# Side-chain replacements in a nanobody against a PadR family regulator

A tyrosine on a helix, directly before a proline, was the landmark of this site on a PadR family transcriptional regulator from Lachnospiraceae. The site also took in strands bearing aromatic side chains and a highly charged loop.

Target sequence: MELKDKFRKGLMDMLVLKVLSRKDSYAYQIAQTLENVSQNAVTFAVPSMYPLLNRLQRQGFVSSYFLDDPKHRERVYYHIEPAGREQLDLLTEAYSKVKNGVEAILNYSISDMDE

Starting nanobody: DVQLVESGGGLVQAGGSLRLSCAASGFTFSDYPMYWGRQAPGKGREWVSGIDSEGFVPAYASSVKGRFTISRDNAKNTLYLQMNNLKPEDTALYYCVKQDYDEDDEESPDGLYLYWGQGTQVTVSS

In silico complex, binder last:
């Protein structure tokens, strides 16, 4: 497991909900968006995304439907529900607090404390 | 082998009701979200309703919301669609639909595709 994979595992609900908050998407589109926007820092194999999406659906955070697509086979699209938008907000706030704390610790200097 | 067998269609007058069933076999039904689709004569396939693997969160196309109710019984491997206040525009072949996976599918970069049952005809007369 790469180091970046260890860091991202705890964040995937938030990141997937964020992608869906912008646009209804099917699993491959979600994976591509994560990869492109993060410049490959966040990668996720599409078959592994299905259990996550199924869990988000069971929790009422997303719903799914399908569309006819003459260029591609009919696909299941995911849509973020109001409860999912609330969860995204909660996760984003929690992440921001943890991120700021981590940065404070990583930037900590003993010389600053001697003053 | 995956099999989806729909039943319960028929001829009904506008304002009437029908209950469709879909018997599922060949996979672990309770692991999958399920969908109803339909195809009216001369038209493309249309999503009607979907439900999560445990039956907690139904979703509906706007054209049927408030009139149709999707449900599932995982102990019986059966998906249902209760159709009330039927209209002539609801006339279609109704399908039980499941998302499936084929890693060798060249038309889908993720190998995901929709598996459709044989369908059950619903005809709504005015």
């Amino acid at each position: 497991m790469e180091l970046k994979d260890k860091f991202r595992k705890g964040l995937m609900d938030m990141l997937v909900l964020k992608v869906l908050s912008r646009k209804d998407s099917y699993a491959y589109q979600i994976a591509q968006t994560l990869e492109n926007v993060s410049q490959n820092a966040v990668t996720f194999a599409v078959p592994s995304m299905y259990p996550l999406l199924n869990r988000l659906q069971r929790q009422g955070f997303v719903s799914s439907y399908f569309l006819d697509d003459p260029k591609h086979r009919e696909r299941v699209y995911y849509h973020i529900e109001p409860a999912g938008r609330e969860q995204l907000d909660l996760l984003t706030e929690a992440y921001s607090k943890v991120k700021n704390g981590v940065e404070a610790i990583l930037n900590y200097s003993i010389s600053d404390m001697d003053e | 082998d995956v099999q989806l067998v729909e039943s319960g269609g028929g001829l009904v007058q506008a304002g009437g009701s029908l209950r469709l069933s879909c018997a599922a076999s060949g996979f672990t039904f309770s692991d999958y979200p399920m969908y109803w689709g339909r195809q009216a004569p001369g038209k493309g396939r249309e999503w009607v309703s979907g439900i999560d693997s445990e039956g907690f969160v139904p979703a509906y196309a706007s054209s049927v919301k408030g009139r149709f109710t999707i449900s599932r019984d995982n102990a019986k491997n059966t998906l249902y669609l209760q159709m009330n206040n039927l209209k002539p525009e609801d006339t279609a072949l109704y399908y039980c639909v499941k998302q499936d996976y084929d890693e060798d599918d060249e038309e889908s970069p993720d190998g995901l595709y929709l598996y459709w049952g044989q369908g059950t005809q619903v005809t709504v007369s005015s």

That tyrosine was target Y50, with each chain numbered sequentially rather than by an antibody scheme. Every structure here was predicted, and every verdict on binding was computed from those models, not measured. Each mutant was made from and compared with the current lead, initially the starting nanobody.

Mutant 1. With S53Q, E107D and L114A together, the modelled interface deteriorated. Binder L114 in CDR3 had rested against target F66 and E74, whereas the other two residues only grazed the target. Losing the leucine was a plausible cause, but the mutant had no reliable pose and the replacements were not separated.

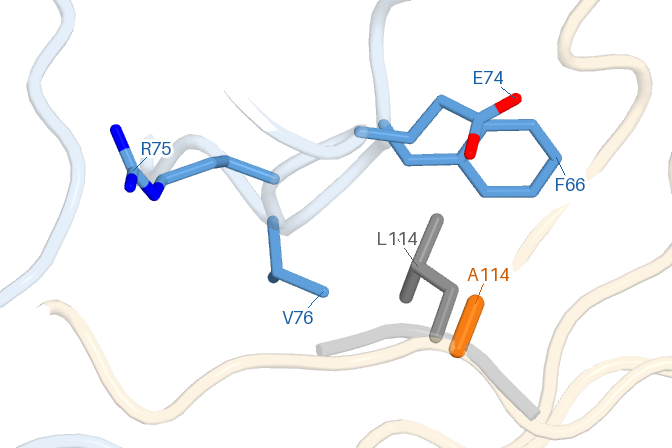
L114A is shown near target F66 and E74, with the old side chain in gray, the new one in orange and target residues in blue. Each close-up shows one of several predicted models, with close polar atoms joined by dashes; a bond that most other predictions lack is treated as absent in the text.

Mutant 2. L114V alone also made the modelled interface deteriorate, and the nanobody could not be placed with confidence. Valine is hydrophobic but shorter than leucine, so reach toward target F66 and E74 probably mattered.

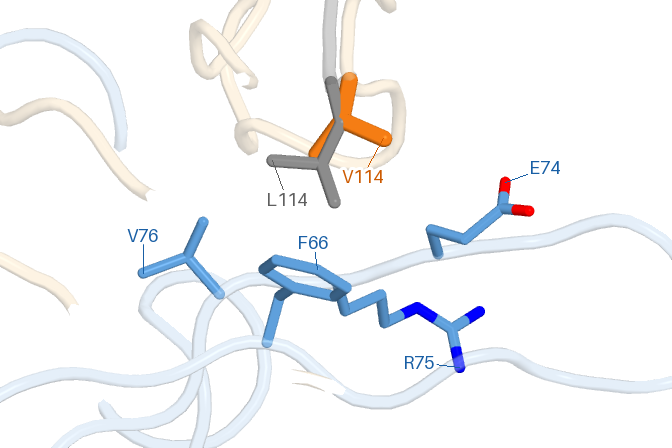
L114V is shown beside target F66, E74, R75 and V76.

Mutant 3. The CDR3 replacement Y101N led to a poorer modelled interface. The tyrosine had lain against target P47, a common pairing of an aromatic ring with proline. No dependable pose emerged to show what asparagine did instead.

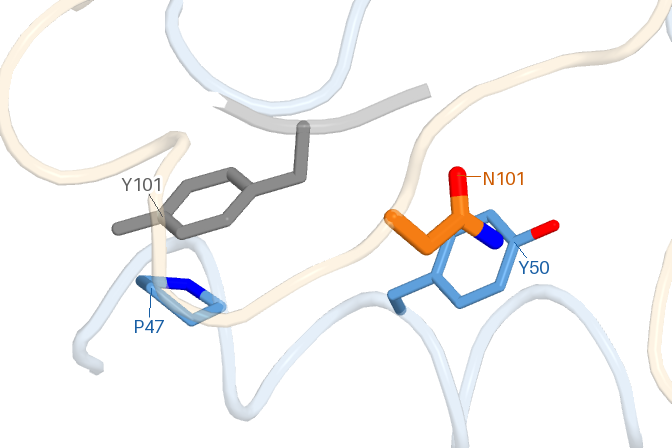
Y101N appears with target P47 and Y50.

Mutant 4. With S53Q, Q99M and L112Q together, the modelled interface improved greatly. In CDR2, Q53 hydrogen-bonded to the backbone of target P47, where serine had only brushed target R58. In CDR3, M99 kept the contact with target V76 and added Y50. Binder L112 had lacked a steady partner, but Q112 lay against target Y26 and Y28 and hydrogen-bonded to the Y28 backbone and to Y50. An amide can both donate and accept hydrogen bonds, which probably suited these tyrosine-rich surroundings. All three replacements entered the current lead, their separate contributions unresolved.

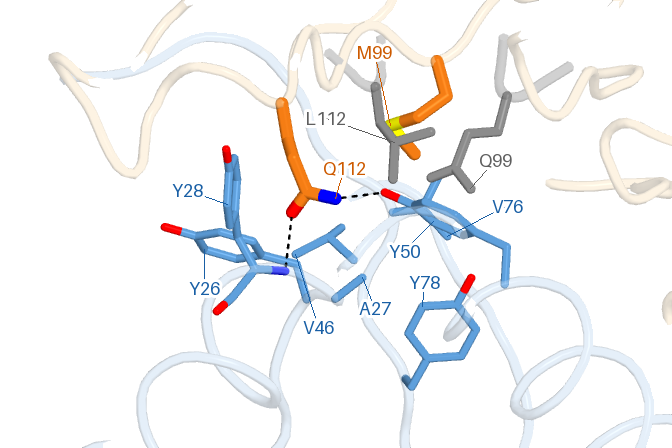
L112Q and Q99M are shown among target Y26, Y28, Y50 and V76.

Mutant 5. Combining P33F, Q112L and L114A made the modelled interface deteriorate sharply. In the lead, P33 of CDR1 touched target Y50, Q112 supplied hydrogen bonds, and L114 met target F66 and E74 through V76. With all three altered and no trustworthy pose, no single replacement could be blamed.

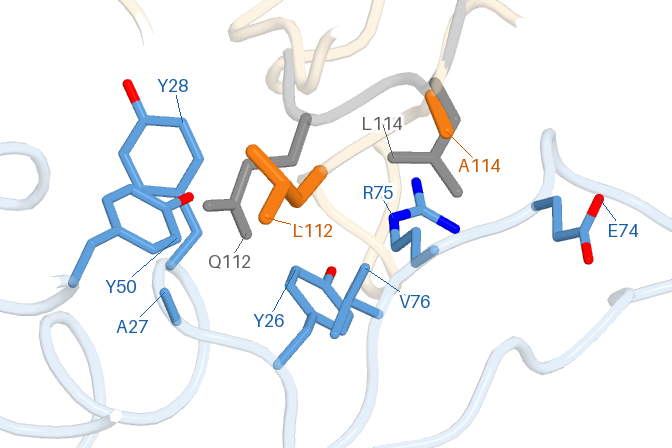
Q112L and L114A appear near target Y26, Y28, Y50, E74 and V76.

Mutant 6. After G50Y in CDR2, the modelled interface deteriorated badly. The binder's glycine had made only glancing contact with target N54, and the mutant found no convincing placement. There may have been no room for a large ring.

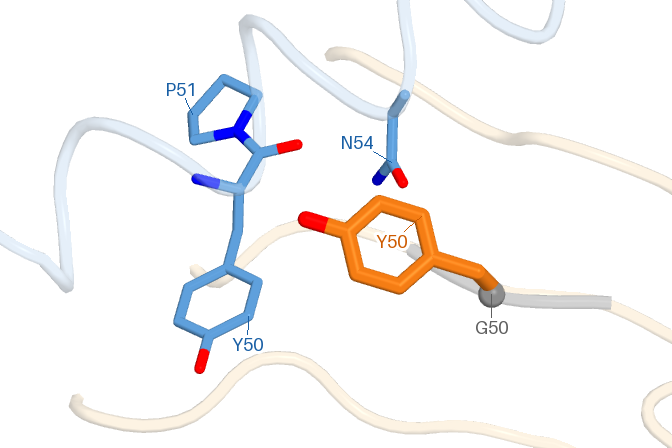
Binder G50Y is shown with target Y50, P51 and N54.

Mutant 7. F56R in CDR2 improved the modelled interface. Phenylalanine had scarcely reached target R58, whereas arginine hydrogen-bonded to its backbone. A long hydrogen-bond donor could apparently use the main chain even of a residue with like charge. R56 was carried forward.

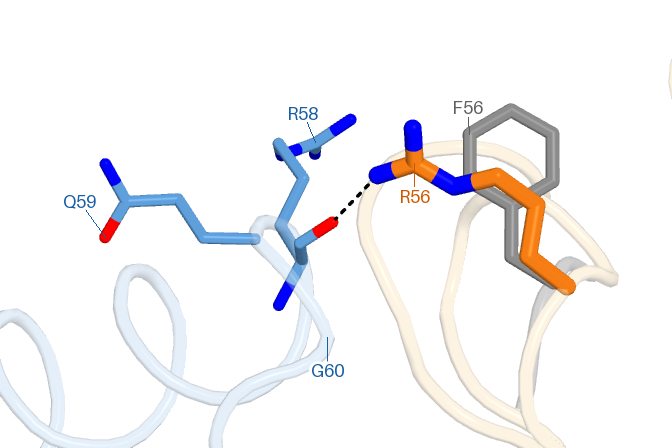
F56R appears beside target R58, Q59 and G60.

Mutant 8. L114V was tried on the current lead, and the modelled interface deteriorated steeply. Leucine had again been seated on target F66 and E74, and valine again gave no reliable pose. This suggested that the position needed leucine's length and shape as well as its nonpolar character.

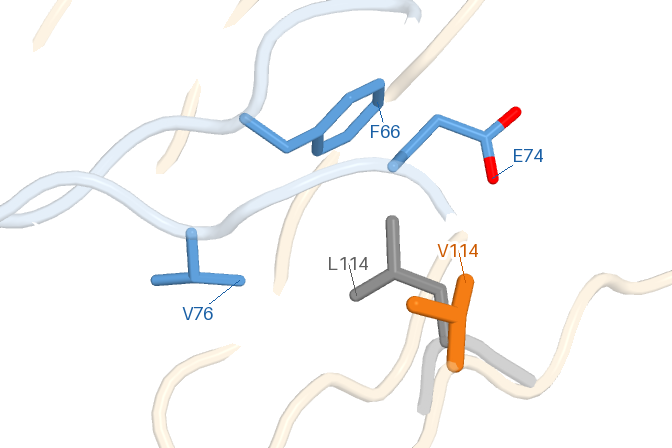
L114V is shown against target F66, E74 and V76.

Mutant 9. M99Q restored the starting residue, and the modelled interface improved. Methionine had touched target Y50 and V76, while glutamine kept only Y50. The pose shifted: binder P33 moved from target Q57 to Y50, binder Y35 traded a hydrogen bond to target S64 for packing on V76, and binder W47 gained target Q57. Binder D31 lost its salt bridge to target R58. The benefit may have come from this overall reseating, and Q99 stayed in the current lead.

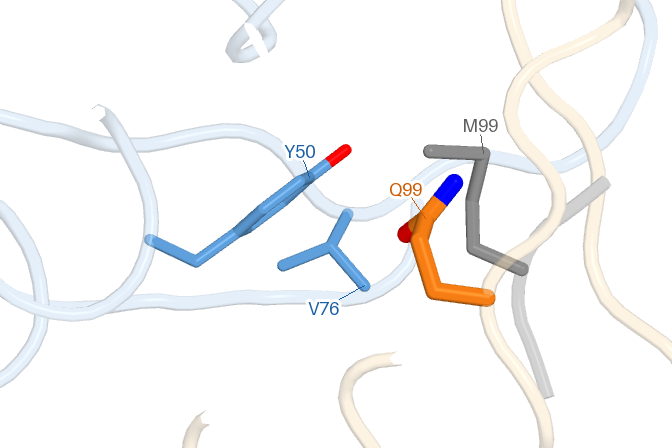
M99Q appears with target Y50 and V76.

Mutant 10. D52L, S108Q and Q112E together brought a large deterioration of the modelled interface. In CDR2, L52 kept target P51 and added N54, while in CDR3, Q108 drew away from target R73. Binder E112 hydrogen-bonded to target Y50 and the Y28 backbone but lacked glutamine's main-chain bond to target R75. Binder Q53 also lost its bond to target P47. Burying a charge at position 112 may have been costly, though that replacement was not isolated. New contacts alone did not make a better design.

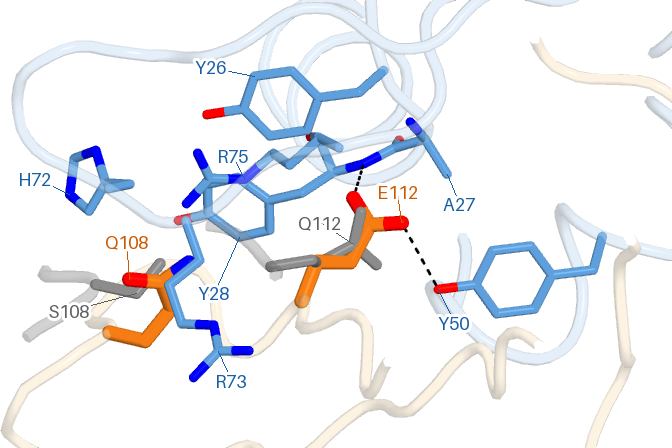
Q112E and S108Q are shown near target Y28, Y50, R73 and R75.

Mutant 11. With Q112L alone, the modelled interface deteriorated. Leucine still touched target Y28, added Y26 and kept the main-chain bond to target R75, but it could not hydrogen-bond to target Y50. Glutamine's polar tip therefore seemed to provide something that packing could not.

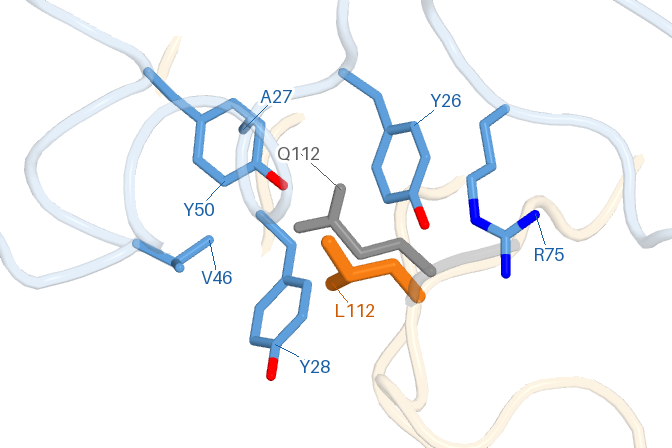
Q112L appears among target Y26, Y28, Y50 and R75.

Mutant 12. P33K in CDR1 caused the modelled interface to deteriorate severely, leaving no credible pose. The compact proline had sat against target Y50, where a long, charged lysine probably fitted poorly. The loop may also have needed proline's rigidity.

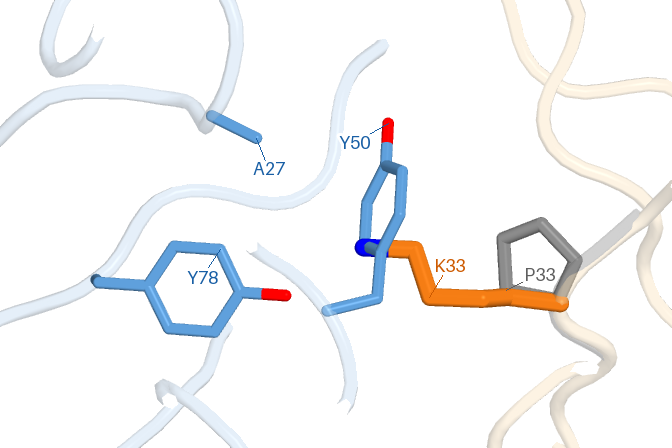
P33K is shown with target A27, Y50 and Y78.

Mutant 13. On introducing Q99W, the modelled interface deteriorated greatly. Glutamine had lain against target Y50, and the mutant could not be reliably positioned. Since flexible glutamine and methionine had both been accommodated, the rigid indole was probably too bulky.

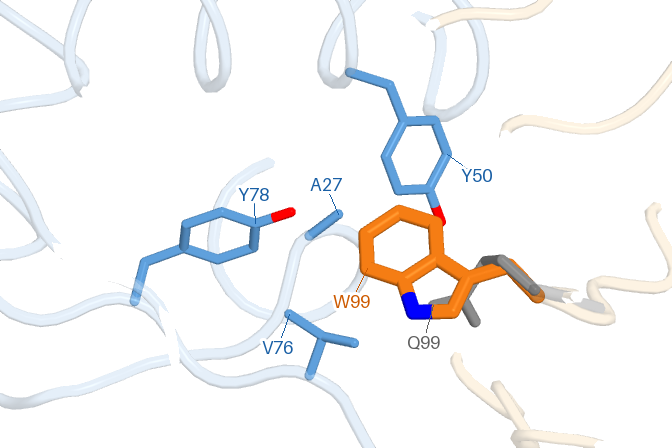
Q99W appears near target A27, Y50, V76 and Y78.

Mutant 14. P58L, Q112L and L114A together left the modelled interface far worse, with no dependable pose. Binder P58 in CDR2 had only skimmed target N54 and R58. The other replacements removed the amide that bonded to target Y50 and shortened the side chain on target F66, which may have been enough to explain the loss.

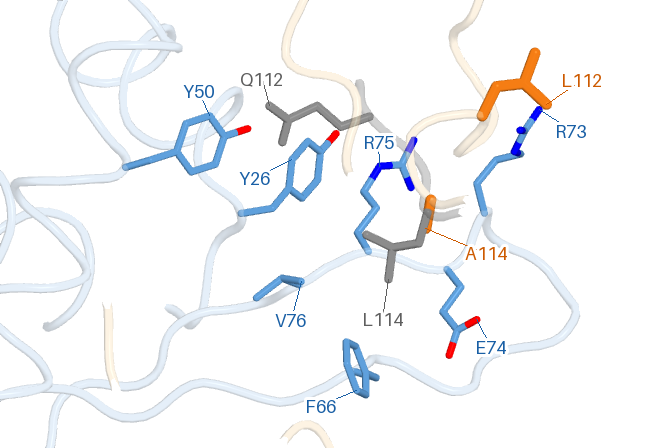
Q112L and L114A are shown with target Y26, Y50, F66, E74 and R75.

Mutant 15. Under A59E, Y101W and D110E, the modelled interface deteriorated markedly. Binder A59 in CDR2 had touched target N54 and Q57, whereas E59 bonded to target S63 and came close to the like charge of target E81. Binder W101 kept target Y50 but exchanged P47 for N54. In CDR3, E110 retained the salt bridge to target R75 but swapped a hydrogen bond to target Y26 for a main-chain bond to Y50. The pose shifted, undoing the contact changes elsewhere seen in mutant 9. Repulsion and added bulk were both possible causes.

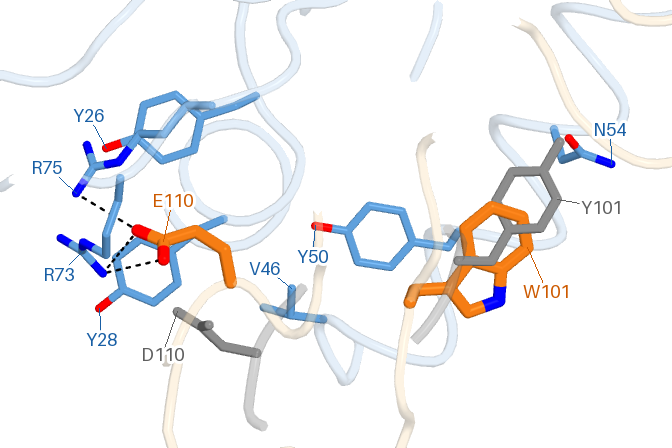
D110E and Y101W appear among target Y26, Y50, N54 and R75.

Mutant 16. Y101N, made on the current lead, left the modelled interface essentially unchanged. Asparagine lost target P47 and hardly reached Y50, but binder Q112 gained target Y26 and binder Y113 hydrogen-bonded to target R75. Other CDR3 contacts apparently covered a loss that the starting nanobody had not tolerated. The lead kept Y101.

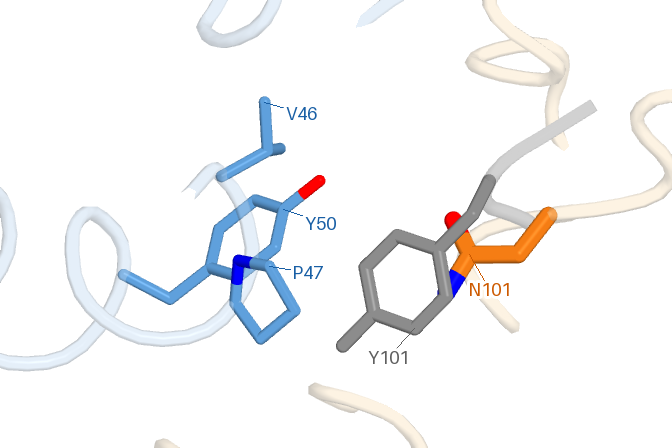
Y101N is shown beside target V46, P47 and Y50.

Mutant 17. With the reversion Q53S, the modelled interface held steady. The bond to the target P47 backbone disappeared, as did the salt bridge from binder D105 to target R73, while binder G111 and Y113 gained bonds to target R75. The lead retained Q53, although it seemed dispensable. Together with mutants 9 and 11, this pointed to L112Q as the likeliest source of the gain in mutant 4.

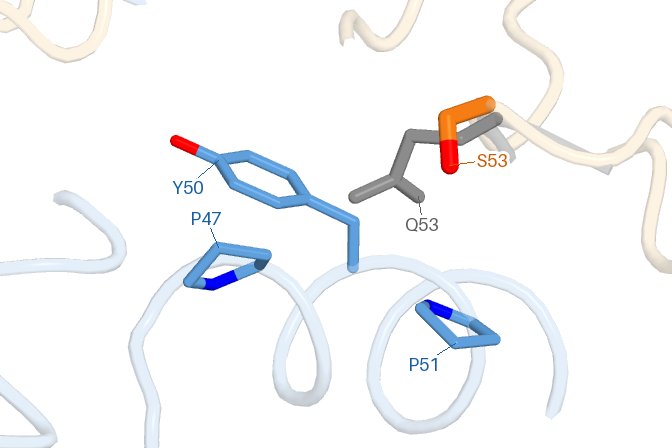
Q53S appears with target P47, Y50 and P51.

Mutant 18. S108D made no appreciable difference to the modelled interface. Aspartate kept serine's contact with target R73 and added salt bridges to target R73 and R75. Such pairs may barely repay the cost of shedding water, and the replacement was not adopted.

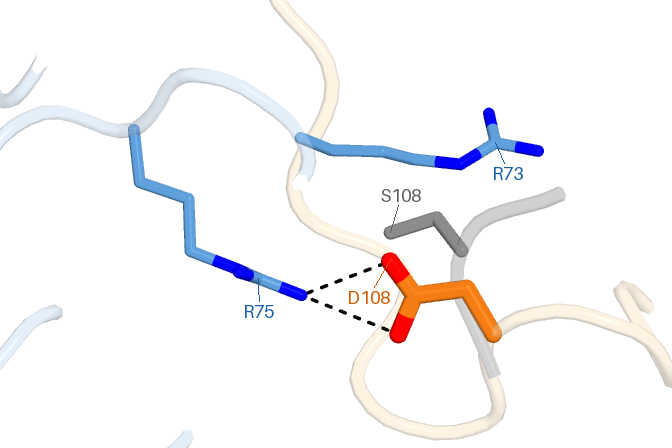
S108D is shown near target R73 and R75.

The best design overall was mutant 9, which carried S53Q, F56R and L112Q. Its interface was confidently predicted and greatly improved over that of the starting nanobody.

Final nanobody: DVQLVESGGGLVQAGGSLRLSCAASGFTFSDYPMYWGRQAPGKGREWVSGIDQEGRVPAYASSVKGRFTISRDNAKNTLYLQMNNLKPEDTALYYCVKQDYDEDDEESPDGQYLYWGQGTQVTVSS

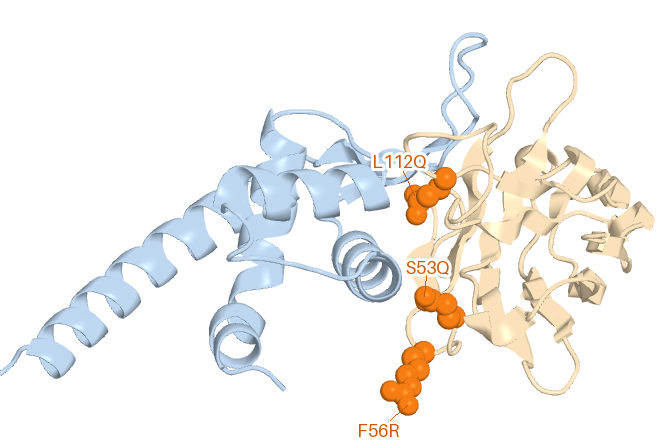
The whole final complex shows the target in pale blue and the binder in pale orange, with the side chains changed by S53Q, F56R and L112Q as orange spheres.

The predictions favored a binder that surrounded target Y50 with a compact proline at 33 and glutamines at 99 and 112, the last supplying a hydrogen bond. They also favored a full-length leucine at binder position 114 against target F66, which framework W47 and W116 contacted too. Arginine was preferred to phenylalanine at binder position 56, although its hydrogen bond was not among the final contacts. Binder D105, D110 and R45 paired with target R73, R75 and E74 respectively, but another acid at binder position 108 added no clear benefit, and positions 53 and 101 each tolerated a smaller polar residue in the final lead. The models argued against shortening L114, making 112 nonpolar, placing lysine at 33, or putting large aromatic rings at binder positions 50 and 99.